The target is a YxcD family protein from Paenibacillus.

Target sequence: MLTISMDELVNAICLNMAMRKQVRPEDVEVELLWEEDLGFSTKVTIHGRDQYLVEANMLEAVEQYVNREYGYRVFRSDIKLHVEDEMWATVDIHQ

Starting nanobody, numbered sequentially along the chain: EVQLVESGGGVVQPGGSLRLSCAASGFTSNDYNMYWYRQAAGIERELIAYIDDDGYAYYVDSVKGRFTISRDNSENTMYLQMNSLRAEDTGLYYCARLGLVPIPGTGGETLKEHWGQGTLVTVSS

Modelled complex:
């Protein structure tokens, strides 16, 4: 079981968006969100332009981050988002 | 009034192809991802693909190489080309997107995920 901290989750989303939009990671602002009706989402701002990501996008970013930073190939079903005071992820590492 | 309408579902043999469409209307803003989910009987909806406003596409492994997502922003329409269909692709296919919805009595808005009613795809011999 791998734990992805809030800071790592933010970084995972930043790196994913930077790659997709061909901008620098420092150009990407990330605000992690949770709402009772919607669930998990993220507001991303790049050069003053906002867009919103759903949980599915967040899980994709974590999948890529875990592969890049830890060397594990995981499926989306292995990743779970959690929220208490902060948001974090757990990844089930099958070996 | 916001609306997502799927179409193009049907019955097809294994190895066959279908093209799904999702027409979006009534959204007031605009740089949002669009998503395809599917739901087999007795199972939770699962993401299968999404496309962003710039055309970046993501696919889950089970459909990668067989399905192609695209969008025409001038017509607010998303498409899913499904090739090499298999029995496990049978299910109800939904499109989804985010949109802002006014909070009653506040002048503010909240973010909601909007869904179509689904279009049925049946892959059987």
């Amino acid at each position: 079981m791998l734990t992805i901290s809030m800071d790592e989750l933010v970084n995972a989303i930043c790196l994913n968006m930077a790659m997709r939009k061909q901008v620098r990671p420092e150009d990407v602002e990330v605000e992690l969100l949770w709402e009772e009706d919607l669930g998990f989402s993220t507001k991303v701002t790049i050069h003053g332009r906002d867009q919103y990501l759903v949980e599915a996008n967040m899980l994709e970013a974590v999948e890529q981050y875990v592969n890049r930073e830890y060397g594990y190939r995981v499926f989306r079903s292995d990743i779970k988002l959690h929220v208490e005071d902060e948001m974090w992820a757990t990844v089930d590492i099958h070996q | 009034e916001v609306q997502l309408v799927e179409s193009g579902g049907g019955v097809v043999q294994p190895g066959g192809s279908l093209r799904l469409s999702c027409a979006a209307s009534g959204f007031t803003s605009n740089d949002y991802n669009m998503y395809w989910y599917r739901q087999a009987a007795g199972i939770e909806r699962e993401l299968i693909a999404y496309i962003d406003d710039d055309g970046y596409a993501y696919y889950v492994d089970s459909v990668k190489g067989r399905f192609t997502i695209s969008r025409d922003n001038s017509e607010n329409t998303m498409y899913l080309q499904m090739n090499s269909l298999r029995a496990e692709d049978t299910g109800l296919y939904y499109c989804a997107r985010l949109g802002l919805v006014p909070i009653p009595g506040t002048g503010g808005e909240t973010l909601k995920e909007h869904w179509g009613q689904g279009t049925l795809v049946t892959v059987s011999s």

All structures are predicted, and every binding outcome is computed from them rather than measured.

## Design 1: D54→Q

In the starting nanobody, the first parent sequence, D54 of CDR2 forms a salt bridge with target K21. Per the model, D54→Q probably impairs recognition of the target severely. The variant cannot be placed reliably, possibly because a neutral amide no longer offsets the lysine's charge. The mutation is dropped.

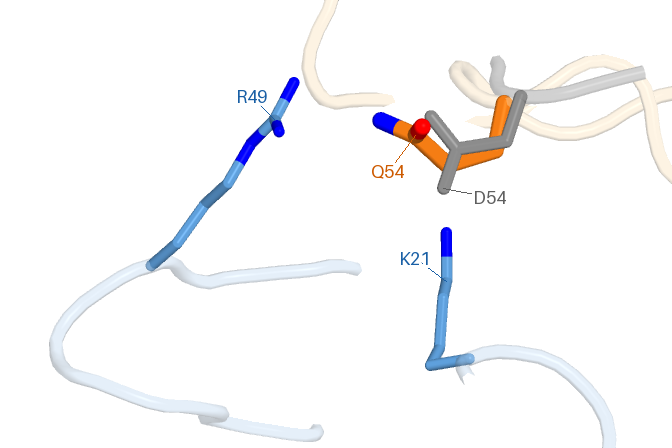
D54→Q beside target K21 and R49, with the old side chain gray, the new one orange and target residues blue. These views use one predicted model apiece and draw its polar contacts as dashes; some don't hold up in repeat predictions, and the text doesn't count them.

## Design 2: Y58→H/L111→G

Binder Y58 in CDR2 lies against target E60 and hydrogen-bonds to E63, while L111 in CDR3 rests on target L38 and Y52. The predicted outcome is a large loss of affinity, and neither mutation is kept. No dependable binding mode emerges. Both substitutions remove packing surface, so either could contribute.

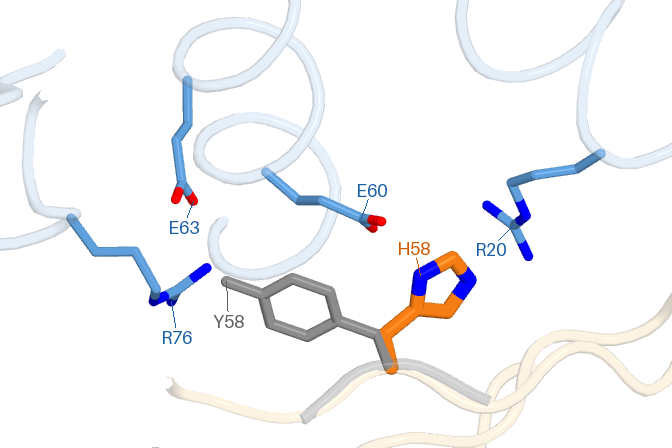
Y58→H, superimposed on the parent's pose, with target R20, E60, E63 and R76.

## Design 3: N33→L/D52→E

Binder N33 in CDR1 grazes target Q51, Y52, L53 and N57, and D52 in CDR2 pairs with target K21. With both mutations in place, predicted engagement is far worse than for the parent sequence, which is retained. The model finds no convincing pose. Leucine may suit the partly polar surroundings poorly, or the longer glutamate may misplace its charge.

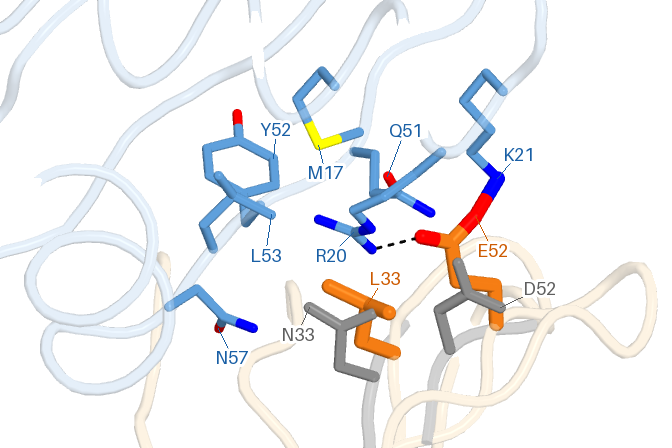
N33→L/D52→E with target M17, R20, K21, Q51, Y52, L53 and N57.

## Design 4: N33→D/P102→G

Binder N33 touches the target only lightly, and P102 in CDR3 makes no consistent contact. Incorporating N33→D/P102→G is expected to reduce affinity, so the pair is discarded. D33 gains a salt bridge with target R20, but the pose shifts: binder Y35 loses its packing against target N57, and binder L98 and L111 lose theirs against target Y52. Exchanging rigid proline for flexible glycine may loosen CDR3, although the two effects are not separated.

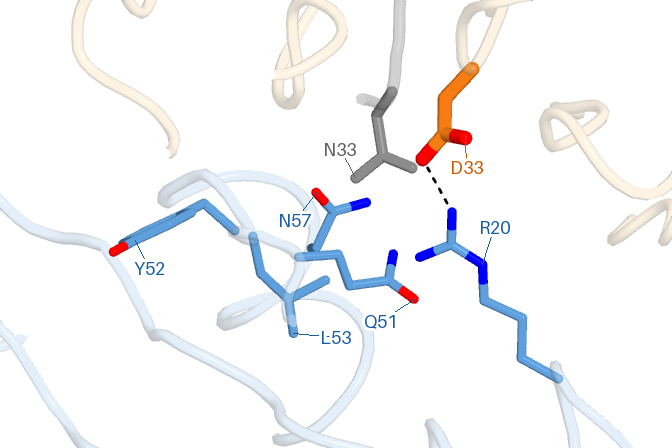
N33→D with target R20, Q51, Y52, L53 and N57.

## Design 5: Y35→F

Binder Y35 in CDR1 sits against target V54 and N57 and hydrogen-bonds to the latter. Versus the parent sequence, the Y35→F variant is predicted to be much the weaker binder and is set aside. Its placement is uncertain. Phenylalanine lacks only the hydroxyl, which suggests that the hydrogen bond to target N57 matters and that a ring alone is insufficient.

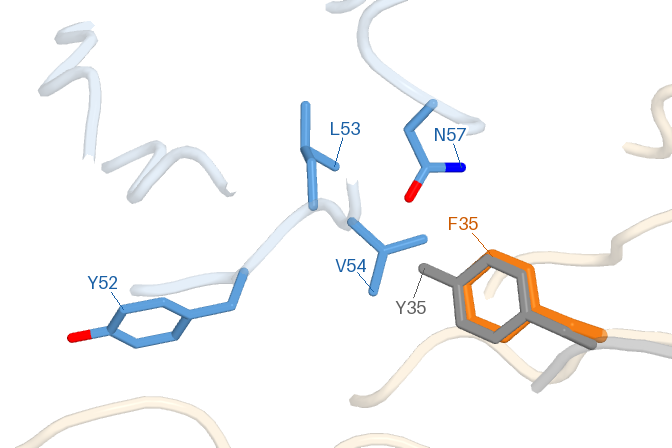
Y35→F with target Y52, L53, V54 and N57.

## Design 6: D31→Y/Y50→L

Binder D31 in CDR1 brushes target Q51, whereas Y50 in CDR2 both packs and hydrogen-bonds with target N57 and E60. The change seems to hurt predicted binding greatly and is not carried forward. No reliable complex results. Leucine cannot reproduce the tyrosine's hydrogen bonds, a plausible cause, but added bulk at binder position 31 may also count.

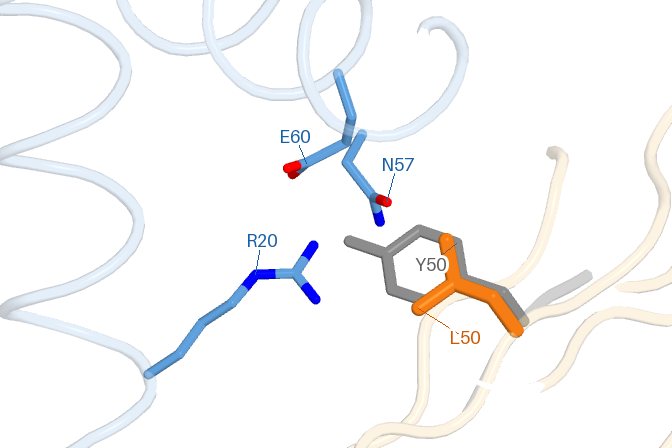
Y50→L with target R20, N57 and E60.

## Design 7: L111→I

Binder L111 covers the hydrophobic patch of target L38 and Y52. Per the model, L111→I probably leaves recognition of the target intact, and the parent sequence stands. Isoleucine reaches the same residues, so the patch appears to accept either branched shape. A salt bridge between binder K112 and target D37 disappears at no evident cost.

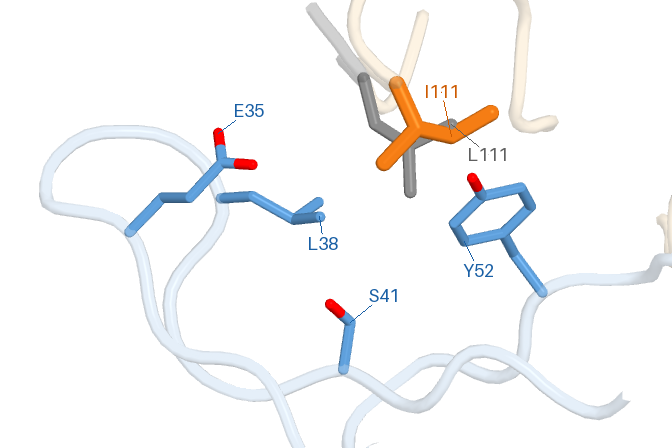
L111→I with target E35, L38, S41 and Y52.

## Design 8: E113→L

Binder E113 in CDR3 makes only glancing contact with target L38 and V54. The predicted outcome for E113→L is a gain of affinity, and this design becomes the parent sequence. Leucine touches the same residues just as lightly, so the contacts do not explain the gain. Removing a charge beside nonpolar target residues is one possibility.

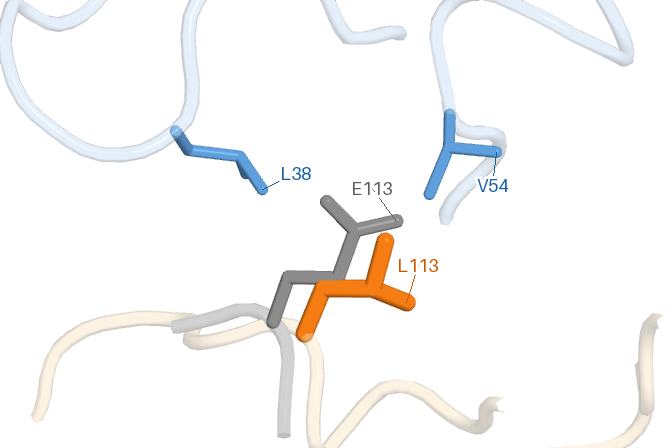
E113→L with target L38 and V54.

## Design 9: Y58→H

In the new parent sequence, binder Y58 lies against target E60 and R76 and hydrogen-bonds to E63. With Y58→H in place, modelled engagement is worse, and tyrosine stays. Histidine packs and hydrogen-bonds with target R76 but gives up E60 and E63, and binder Y35 loses its packing against target N57. The smaller ring probably cannot span the same surface.

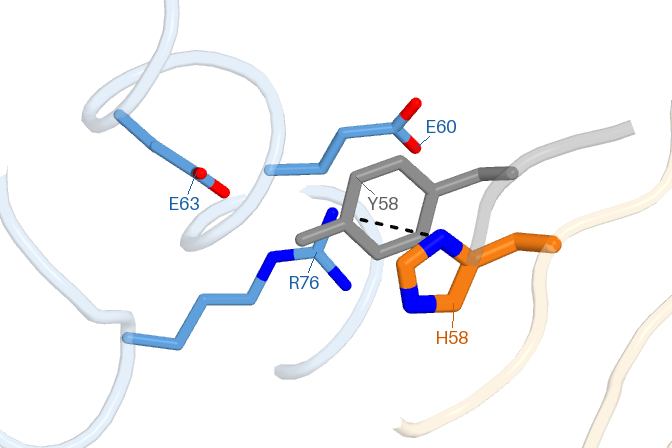
Y58→H with target E60, E63 and R76.

## Design 10: D52→N

Binder D52 now rests against target R20 and forms salt bridges with R20 and K21. Incorporating D52→N is expected to reduce affinity sharply, and the mutation is rejected. The model settles on no trustworthy pose. Because asparagine is nearly the same size as aspartate, the missing negative charge is the likely cause.

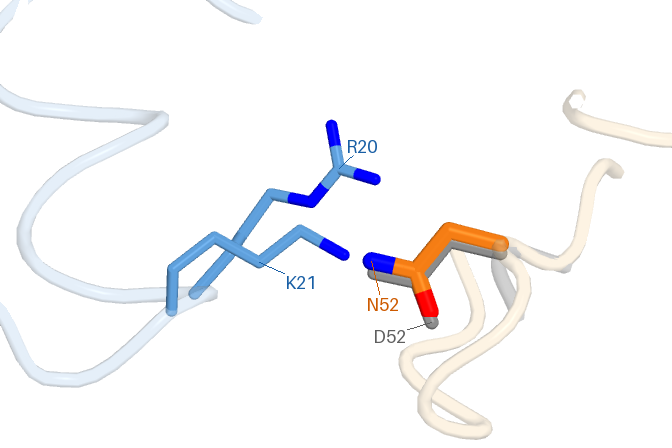
D52→N, superimposed on the parent's pose, with target R20 and K21.

## Design 11: Y50→Q

Binder Y50 contacts target R20, N57 and E60, with hydrogen bonds to R20 and E60. Versus the parent sequence, the Y50→Q variant is predicted to be the weaker binder and is not kept. Glutamine hydrogen-bonds to target N57, while binder Y35 loses its hold on that residue and binder D52 loses its salt bridge with target R20. A new hydrogen bond from binder Y58 to target R76 apparently does not compensate. The Y50 ring may help organize its neighbors.

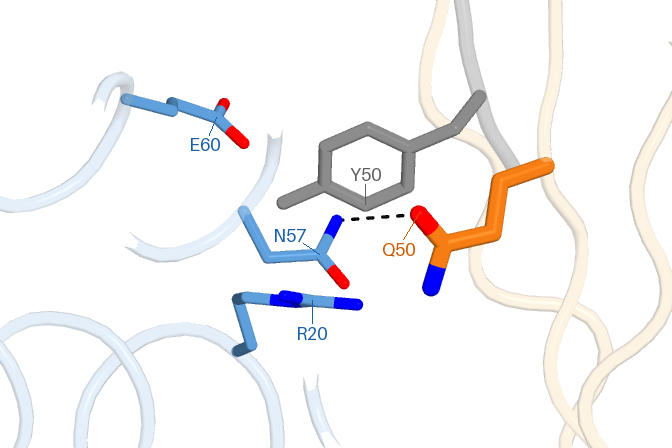
Y50→Q with target R20, N57 and E60.

## Design 12: D52→I/Y58→L

Binder D52 pairs with target R20 and K21, and binder Y58 meets target E60, E63 and R76. The change seems to hurt computed binding severely, leaving the parent sequence in place. No credible arrangement is found. Aliphatic side chains can supply neither the salt bridges nor the hydrogen bond, so both mutations may share in the loss.

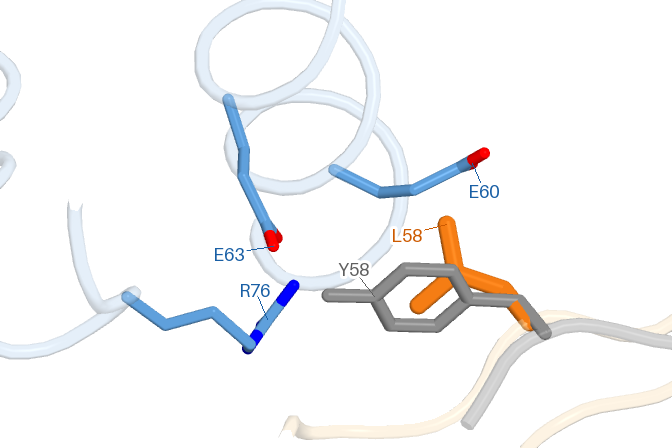
Y58→L, superimposed on the parent's pose, with target E60, E63 and R76.

## Design 13: Y32→T/Y56→E

Binder Y32 in CDR1 has no persistent target contact, while Y56 in CDR2 leans on target R20 and hydrogen-bonds to E60. Per the model, Y32→T/Y56→E probably impairs recognition, and it is dropped. T32 likewise makes no lasting contact, E56 only skims target R20 and K21, and binder Y58 stops packing against target R76. Losing the ring and adding an acid near target E60 could be responsible, though an indirect effect of T32 is not excluded.

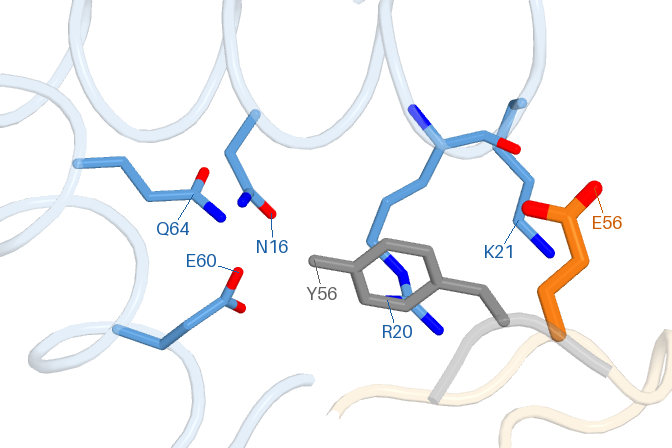
Y56→E with target N16, R20, K21, E60 and Q64.

## Design 14: Y35→R

Binder Y35 still contacts target V54 and hydrogen-bonds to N57. The predicted outcome for Y35→R is a large loss of affinity, so tyrosine is retained. The variant has no well-defined pose. Arginine can donate hydrogen bonds but is charged and flexible; taken with Y35→F, this suggests that the site needs both ring and hydroxyl.

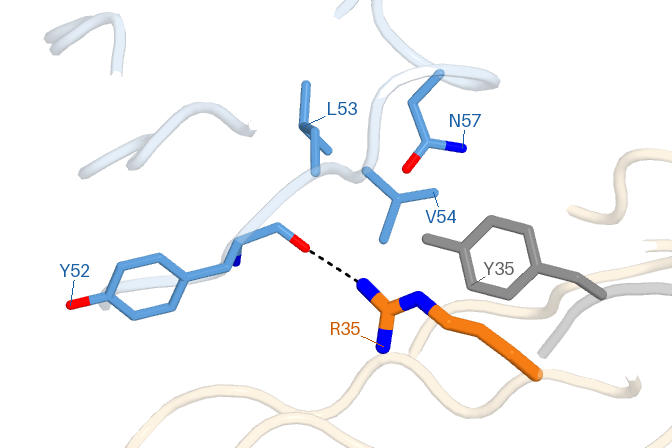
Y35→R with target Y52, L53, V54 and N57.

## Design 15: N33→D/G99→S

Binder N33 lightly touches target R20, Q51, Y52, L53 and N57, and G99 in CDR3 has no stable contact. With N33→D/G99→S in place, the target is predicted to be engaged better, and this design becomes the parent sequence. D33 forms a salt bridge with target R20 and hydrogen-bonds to Q51 and N57. S99 makes no regular contact, but binder Y35 gains packing against target A56, and binder L100 against target Y52.

N33→D also appeared in design 4, which fared worse than its parent. The difference may lie in keeping P102, adding S99 or the E113→L background, so aspartate alone cannot be credited.

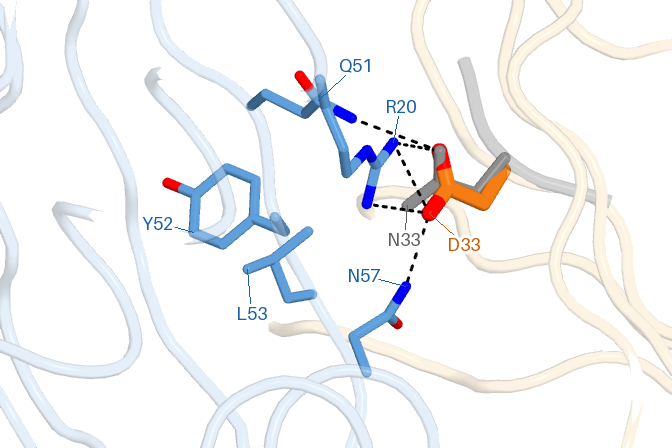
N33→D with target R20, Q51, Y52, L53 and N57.

## Design 16: D52→E/Y56→R

Binder D52 bridges to target R20 and K21, while binder Y56 covers target M19, R20 and E60 and hydrogen-bonds to E60. Incorporating D52→E/Y56→R is expected to reduce affinity greatly, and the pair is discarded. E52 keeps the salt bridges, and R56 hydrogen-bonds to target Q22 and the R20 backbone. Binder Y50 and Y58 gain packing against target R20, but binder D33 loses its hydrogen bond to target N57, and binder Y35 and L47 lose packing against target A56 and R76, respectively. The longer acid, the lost ring or both may distort the wider fit.

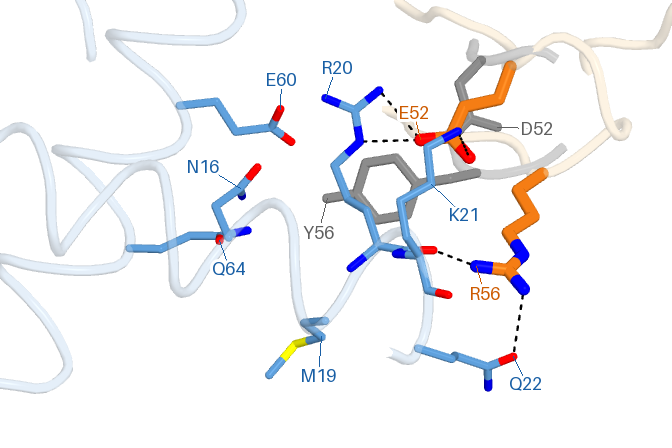
D52→E/Y56→R with target N16, M19, R20, K21, Q22, E60 and Q64.

## Final design and target preferences

The best is design 15, which carries N33→D/G99→S/E113→L. It is predicted to bind far better than the starting nanobody, with moderate confidence in the modelled interface.

Final sequence: EVQLVESGGGVVQPGGSLRLSCAASGFTSNDYDMYWYRQAAGIERELIAYIDDDGYAYYVDSVKGRFTISRDNSENTMYLQMNSLRAEDTGLYYCARLSLVPIPGTGGETLKLHWGQGTLVTVSS

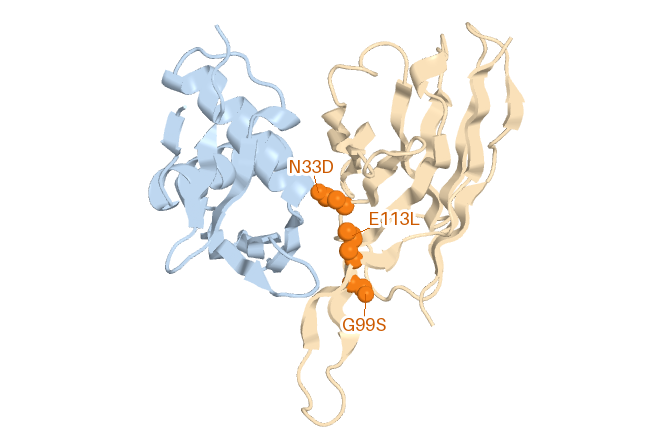
The final complex, with the target pale blue, the binder pale orange and side chains that differ from the start as orange spheres.

The predictions favor a binder that meets the target's basic R20 and K21 with aspartates, here at positions 33, 52, 53 and 54. The evidence is clearest at 52 and 54, where a neutral amide alone causes a large predicted loss. D33 is favored only in the context of design 15.

They also favor tyrosines at binder positions 35, 50, 56 and 58, which combine packing with hydrogen bonds to target N57, E60 and E63. In CDR3, leucines 98, 100 and 111 cover the patch around target Y52. Isoleucine serves equally well at 111, and leucine is preferred to glutamate at the peripheral position 113.

The predictions argue against neutralizing D52 or D54, removing the Y35 hydroxyl, or trading the interface tyrosines for smaller or charged residues. Glutamate at 52 and glycine at 102 or 111 also merit caution, although each appears only alongside another mutation.